Biochemist: What surface does this nanobody cover on its target, large ribosomal subunit protein uL24?

The target sequence is: MAARVKREDTVQVVRGRDKGKRGTVQQVDRREGVALVEGVNIVKKHVRAGQQTARQAGIISMETPIALSKLMPVCPSCDRPVRVGIKALQDGTKSRVCKRCGEMLS

The starting nanobody is: QVQLVETGGGLVQPGGSLRLSCTASGFTVNDYIMNWVRQAPGKGLEWLSRITNGGGYTKYADSVKGRFTISRDNAKNTLYLQMNSLQPDDTAVYFCARMTLSRKYAEFPQDSWGQGTQVTVSS

Here is the predicted structure of the unmutated complex.
Amino acid sequence: MAARVKREDTVQVVRGRDKGKRGTVQQVDRREGVALVEGVNIVKKHVRAGQQTARQAGIISMETPIALSKLMPVCPSCDRPVRVGIKALQDGTKSRVCKRCGEMLS
Amino acid sequence: QVQLVETGGGLVQPGGSLRLSCTASGFTVNDYIMNWVRQAPGKGLEWLSRITNGGGYTKYADSVKGRFTISRDNAKNTLYLQMNSLQPDDTAVYFCARMTLSRKYAEFPQDSWGQGTQVTVSS
Repeated sequence: MAARVKREDTVQVVRGRDKGKRGTVQQVDRREGVALVEGVNIVKKHVRAGQQTARQAGIISMETPIALSKLMPVCPSCDRPVRVGIKALQDGTKSRVCKRCGEMLS
Repeated sequence: QVQLVETGGGLVQPGGSLRLSCTASGFTVNDYIMNWVRQAPGKGLEWLSRITNGGGYTKYADSVKGRFTISRDNAKNTLYLQMNSLQPDDTAVYFCARMTLSRKYAEFPQDSWGQGTQVTVSS
């Protein structure tokens, strides 16, 4: 089944704190309805000291999941976030299309 | 039970190379986002690199970009970090870490870290 947002898409955040930012999708988790997007939803995570290891507590900056509902794929032809349609191809597979210009999204 | 074991550390001269391995048990490496993180003596944690499930996307910290390469071998259930052009300030304990995602979190649970392997870059 073709999905609205896929790994390696360029997406734009359309709601929330990072509204307007674009980034490449690193990973999608469809069961949880979230994605990791490069440069989006960055927080500092506290990591506890390791048990019986030399690892001491510390802070890592990292992307955190953002809801798929807050993202729209960017159509390369329109250069804007777009709604996605589904088009059945002659071999029976489905492809995403930009609902603004009709171009296929990869 | 989840277990990660790093190997391949050691003493190397400046400009040298090392390849670190992280062998996993209790889970399949390819099903998770995997990371390398290091900690120099008396310093905080520094995230270095990430590889996504299925291996389609990698990311590097600016401090190691161009010198370090993350990869994995699914047949051996092993994560790698190839480190080239090593310098003294690369001296640290290197950890591999499994990352989990949920609706609001990306997390490193306590049992998702290895013990670490020491890398020392010195003349």

Structural biologist: It covers several strands and their adjoining loops. With each chain numbered sequentially, the binder's CDR loops meet target residues Q27, L36, M62, E63 and P65, while its framework lies against V47, R55 and I60. All structures and effects here come from structure prediction, and real binding may differ.

Biochemist: What does R103G do in the binder's CDR3?

Structural biologist: The predicted effect is negative, so the start remains our reference, the best design so far and the basis for the next. R103 rests against target E32, whereas the glycine variant cannot be placed reliably. Glycine removes the side chain and may also loosen the loop.

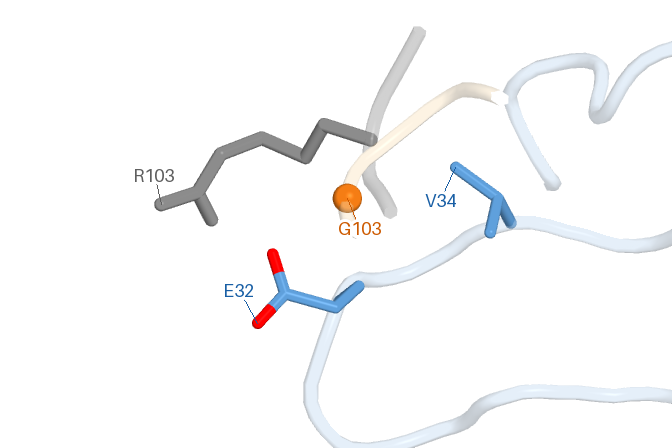
R103G beside target E32 and V34, with the old side chain gray, the new one orange and target residues blue. In every panel, a dashed line is a polar contact in that particular model; the text counts only contacts that most of the models share.

Biochemist: How about G55E+L101D, in CDR2 and CDR3?

Structural biologist: Predicted affinity is higher, and this becomes the reference. Where glycine had no steady partner, E55 hydrogen-bonds to target Q27, while D101 gives up leucine's packing on target L36 and P65. The pose shifts, bringing binder I33 onto P65 and binder R50 onto L36. The new contacts may outweigh the losses, but neither mutation can be credited alone.

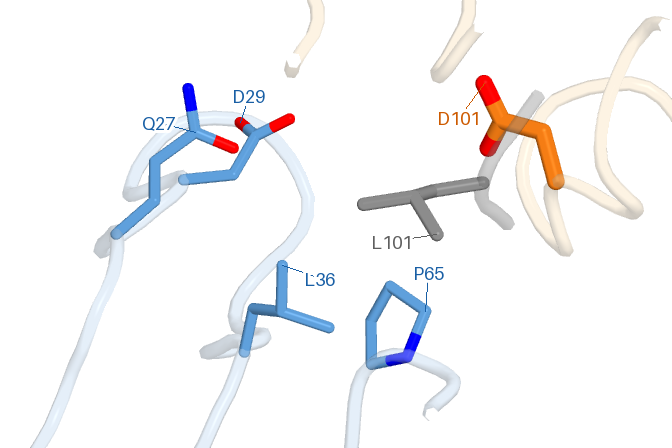
L101D with target Q27, D29, L36 and P65.

Biochemist: And R50I+E55Q, both in CDR2?

Structural biologist: That design is expected to be a much weaker binder. In the reference, R50 touches target L36 and forms a salt bridge with E63, and binder E55 bonds to Q27. Isoleucine cannot form that bridge, which may matter, but the variant has no dependable pose from which to read a cause.

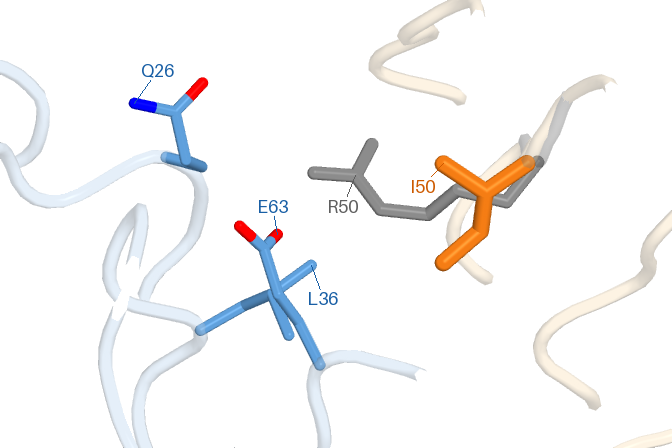
R50I laid onto the earlier design's pose, with target Q26, L36 and E63.

Biochemist: What happens with S112D in CDR3?

Structural biologist: The modelled interface improves, and D112 is carried forward. Neither serine nor aspartate contacts the target consistently, so any explanation is indirect. Elsewhere, binder L45 regains packing on target I60, and the backbone of binder G114 bonds to target R55.

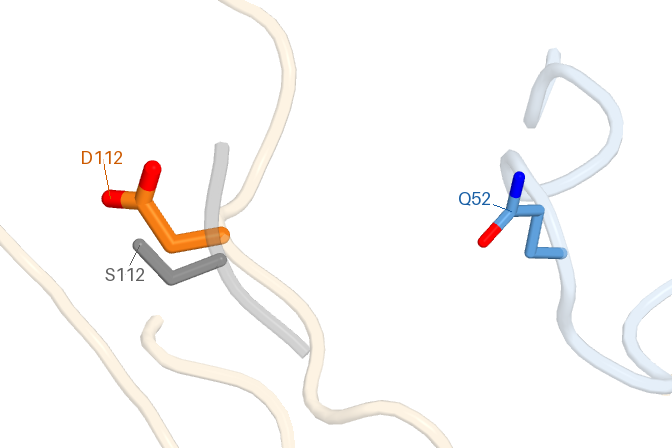
S112D with target Q52.

Biochemist: Does M99I, in the same loop, make a difference?

Structural biologist: Predicted affinity is lower, so methionine stays. M99 lies against target M62 and T64, while isoleucine meets K45 and M62. Binder N35, V37 and R50 also lose packing. A shorter side chain that branches near the backbone may fit less well than flexible methionine.

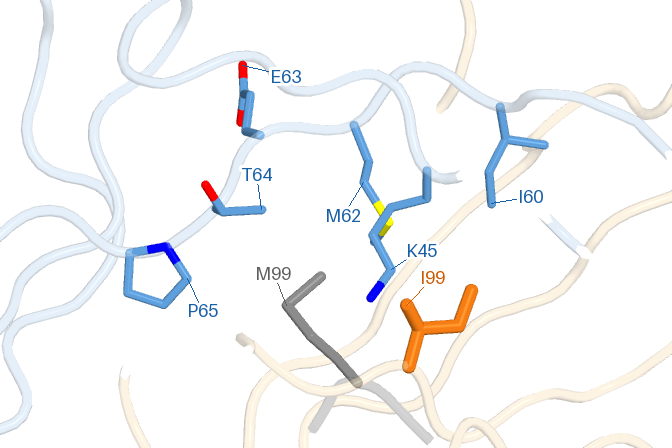
M99I with target K45, I60, M62, E63, T64 and P65.

Biochemist: What about N53S+D101M, in CDR2 and CDR3?

Structural biologist: The predicted effect is positive, making this the reference. D101 sat near the like charge of target E32. In a shifted pose, M101 nestles among target Q27, V28, D29, V34, A35, L36 and P65. S53 keeps a backbone hydrogen bond to Q27 and trades asparagine's bond to D29 for one to Q27, while binder L45 pairs backbone to backbone with target I59. Replacing repulsion with packing on a largely nonpolar patch plausibly helps, though the two mutations are not separated.

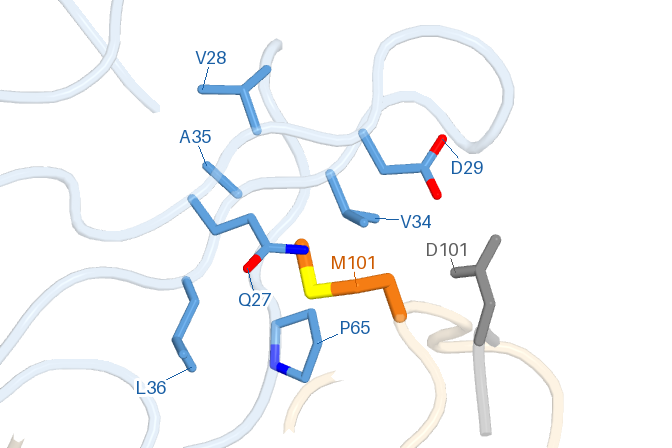
D101M, with the old binder laid onto the new pose, among target Q27, V28, D29, V34, A35, L36 and P65.

Biochemist: How does R103W fare?

Structural biologist: Predicted affinity is about the same, and the reference keeps arginine. R103 now leans on target V34; tryptophan does too, and also reaches A67. This suggests that the positive charge is dispensable and that extra bulk adds little.

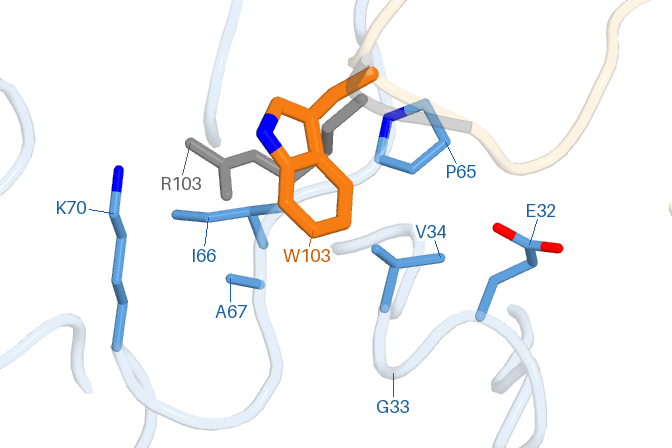
R103W with target E32, V34, P65, A67 and their neighbours.

Biochemist: And Y57R in CDR2?

Structural biologist: The predicted effect is neutral, so tyrosine stays. Y57 packs against and hydrogen-bonds to target R7 and E8. Arginine instead makes a salt bridge with E8 and a hydrogen bond to Q26, apparently an even exchange on this polar surface.

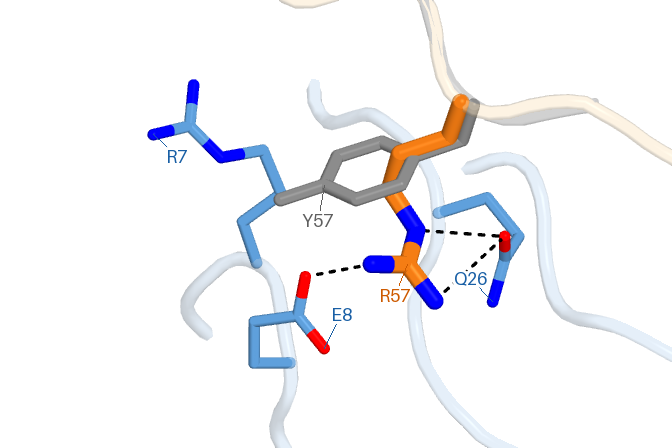
Y57R with target R7, E8 and Q26.

Biochemist: What if two CDR2 charges are reversed, with E55K+K59D?

Structural biologist: The modelled interface deteriorates, and neither is kept. In the reference, E55 pairs with target R7, and K59 with target E38 and E63. K55 only grazes R7, while D59 bonds to target Q26 but sits close to both glutamates. Lost salt bridges and new repulsion are likely causes, with each mutation's share unknown.

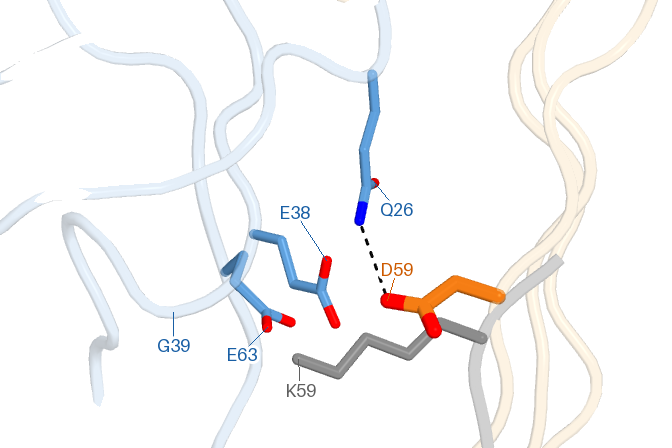
K59D with target Q26, E38, G39 and E63.

Biochemist: What does E55D do alone?

Structural biologist: It leaves predicted affinity essentially unchanged, and E55 stays. The shorter aspartate keeps the negative charge but scarcely reaches target R7, losing the salt bridge. That bridge therefore seems to contribute little.

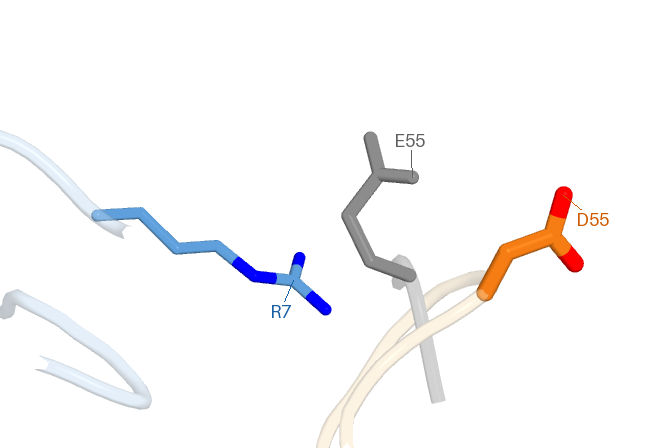
E55D with target R7.

Biochemist: How about N35W+K59R, in CDR1 and CDR2?

Structural biologist: This design is expected to be a weaker binder and is set aside. N35 only brushes target M62, whereas tryptophan packs against I60 and M62. R59 keeps the salt bridge to target E63 but loses the one to E38. Binder W47 also loses M62, and binder L45 its backbone bond to I59, so the new ring may disturb the neighbouring framework. Either mutation could be responsible.

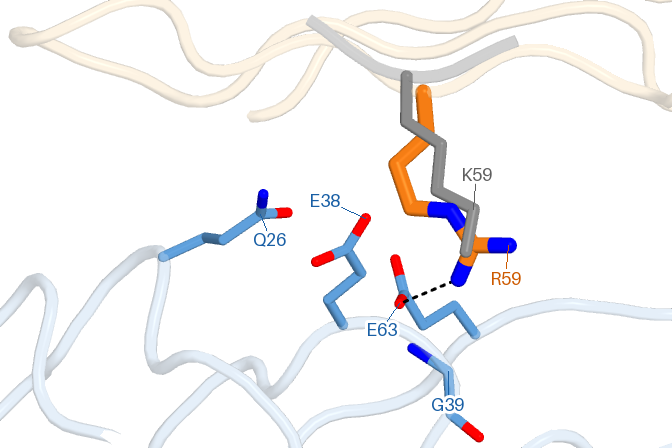
K59R with target Q26, E38, G39 and E63.

Biochemist: What comes of M101L+R103S in CDR3?

Structural biologist: Predicted affinity is far lower, so the reference stands. Of methionine's broad patch on the target, leucine retains only P65, and serine hardly touches V34, where arginine rested. The backbone bond from binder L45 to target I59 goes too. Shortening both side chains probably undermines the loop's hold.

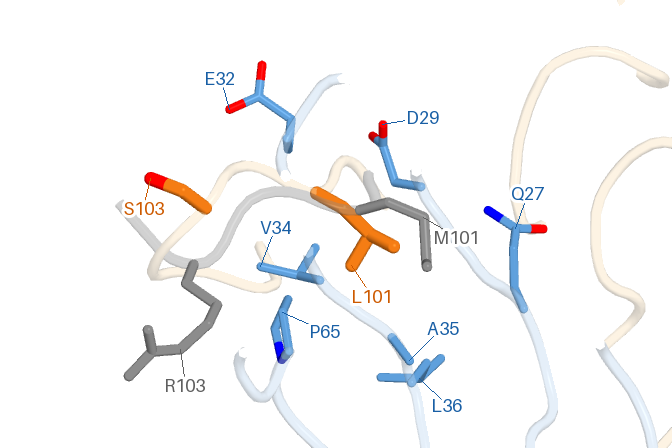
M101L+R103S with target Q27, D29, E32, V34, A35, L36 and P65.

Biochemist: And N35S in CDR1?

Structural biologist: The modelled interface is about as good as before, and N35 is retained. Both small polar side chains merely skim target M62, so there seems little to lose. Binder Y57 picks up contact with target Q26 without evident benefit.

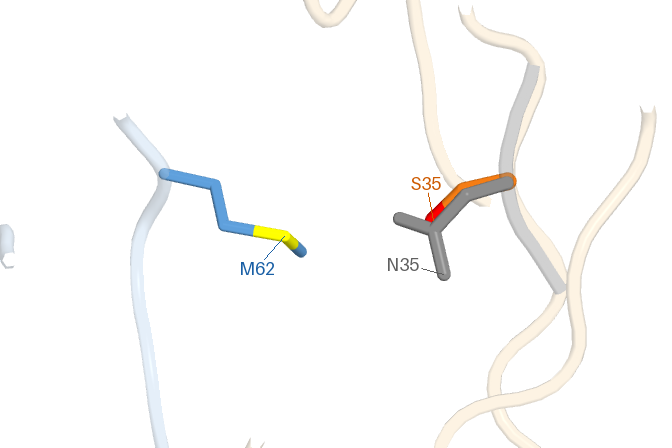
N35S with target M62.

Biochemist: What is the effect of M99V+R103Y?

Structural biologist: The predicted effect is strongly negative, and both are dropped. M99 packs against target P65 in this reference, whereas valine just grazes M62. Tyrosine preserves the contact with target V34, but binder M101 loses V28 and L36. Given M99I and R103W, I suspect the short, branched valine, although this pair does not isolate it.

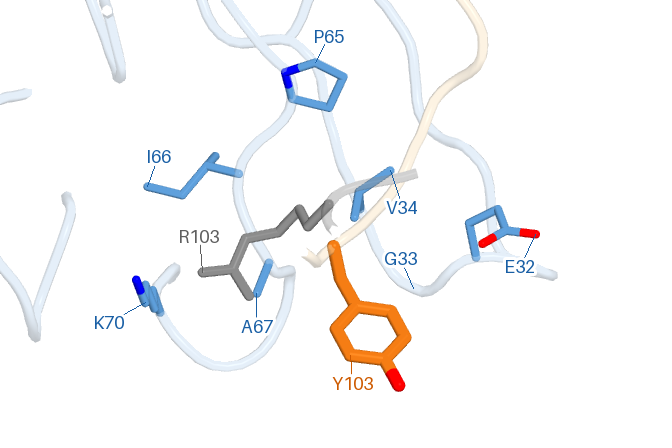
R103Y with target E32, V34, P65, A67 and their neighbours.

Biochemist: How does M101L+Q110L compare, again in CDR3?

Structural biologist: Its predicted affinity is lower, leaving the reference in place. L101 reaches target Q27, D29 and P65 but misses the rest of methionine's patch. Q110 lies against target V47 and R48 and hydrogen-bonds with R48 and R55; L110 touches M62 instead. Both losses could matter. The drop is smaller than with M101L+R103S, hinting that a substantial side chain at 103 helps.

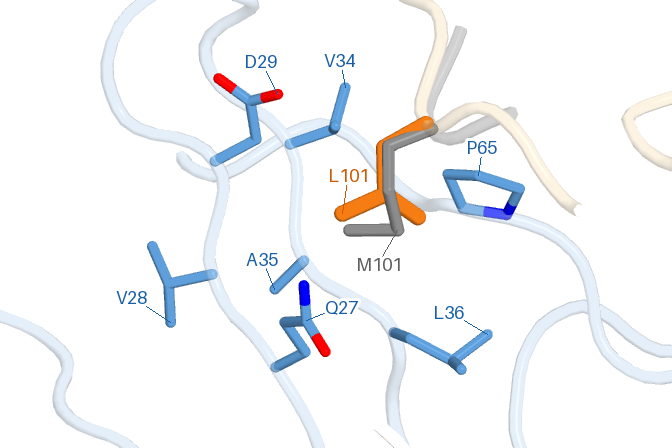
M101L with target Q27, V28, D29, V34, A35, L36 and P65.

Biochemist: And R50Y+R103L, in CDR2 and CDR3?

Structural biologist: Predicted affinity hardly moves, so neither is adopted. Y50 keeps the packing on target L36 and replaces the salt bridge to E63 with a hydrogen bond. L103 holds target V34 and adds I66 and A67. Each appears able to cover the role of the arginine it replaces, though opposing effects could cancel.

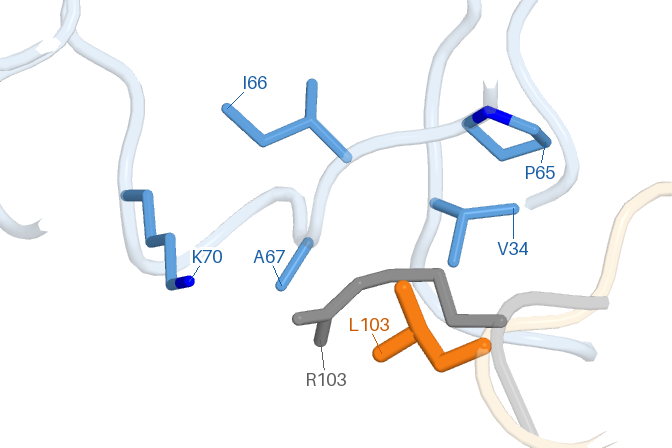
R103L with target V34, P65, I66, A67 and K70.

Biochemist: Which design ranks best overall?

Structural biologist: The one carrying N53S+G55E+L101M+S112D relative to the start. It is expected to be a much stronger binder than the starting nanobody, and its interface is modelled with confidence.

Its sequence is: QVQLVETGGGLVQPGGSLRLSCTASGFTVNDYIMNWVRQAPGKGLEWLSRITSGEGYTKYADSVKGRFTISRDNAKNTLYLQMNSLQPDDTAVYFCARMTMSRKYAEFPQDDWGQGTQVTVSS

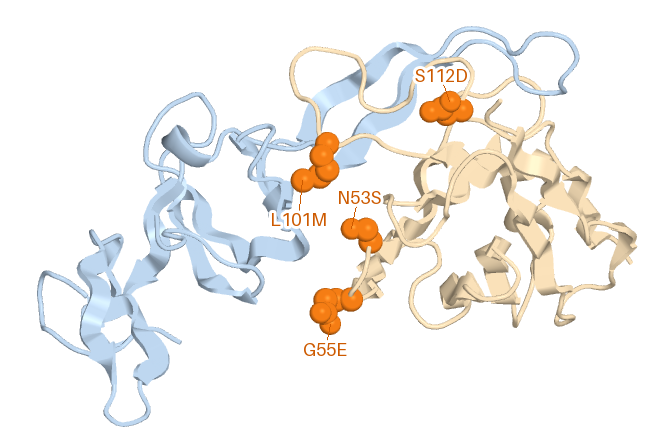
The whole final complex, with the target pale blue, the binder pale orange and side chains that differ from the start as orange spheres.

Biochemist: So what does this target want from a binder?

Structural biologist: The predictions favor long, flexible, nonpolar side chains in CDR3: M101 in the target patch around V28, V34, L36 and P65, with M99 alongside. Binder position 103 seems to need enough side chain to reach V34, but not a charge.

In CDR2, they favor K59 facing target E38 and E63, a residue at 50 that both packs on L36 and bonds to E63, and hydrogen bonds from S53 to target Q27. Binder L45, Q110 and W113 hold the target surface around V47, R55 and I60, and aspartate is preferred at binder position 112 despite having no steady contact. There is some latitude at binder positions 35, 55 and 57, which accept serine, aspartate and arginine respectively.

The predictions argue against glycine at 103 and branching near the backbone at 99. With less certainty, because the evidence comes from paired mutations, they also disfavor leucine in place of M101, reversed charges at 55 and 59, isoleucine at 50 and a bulky ring at 35.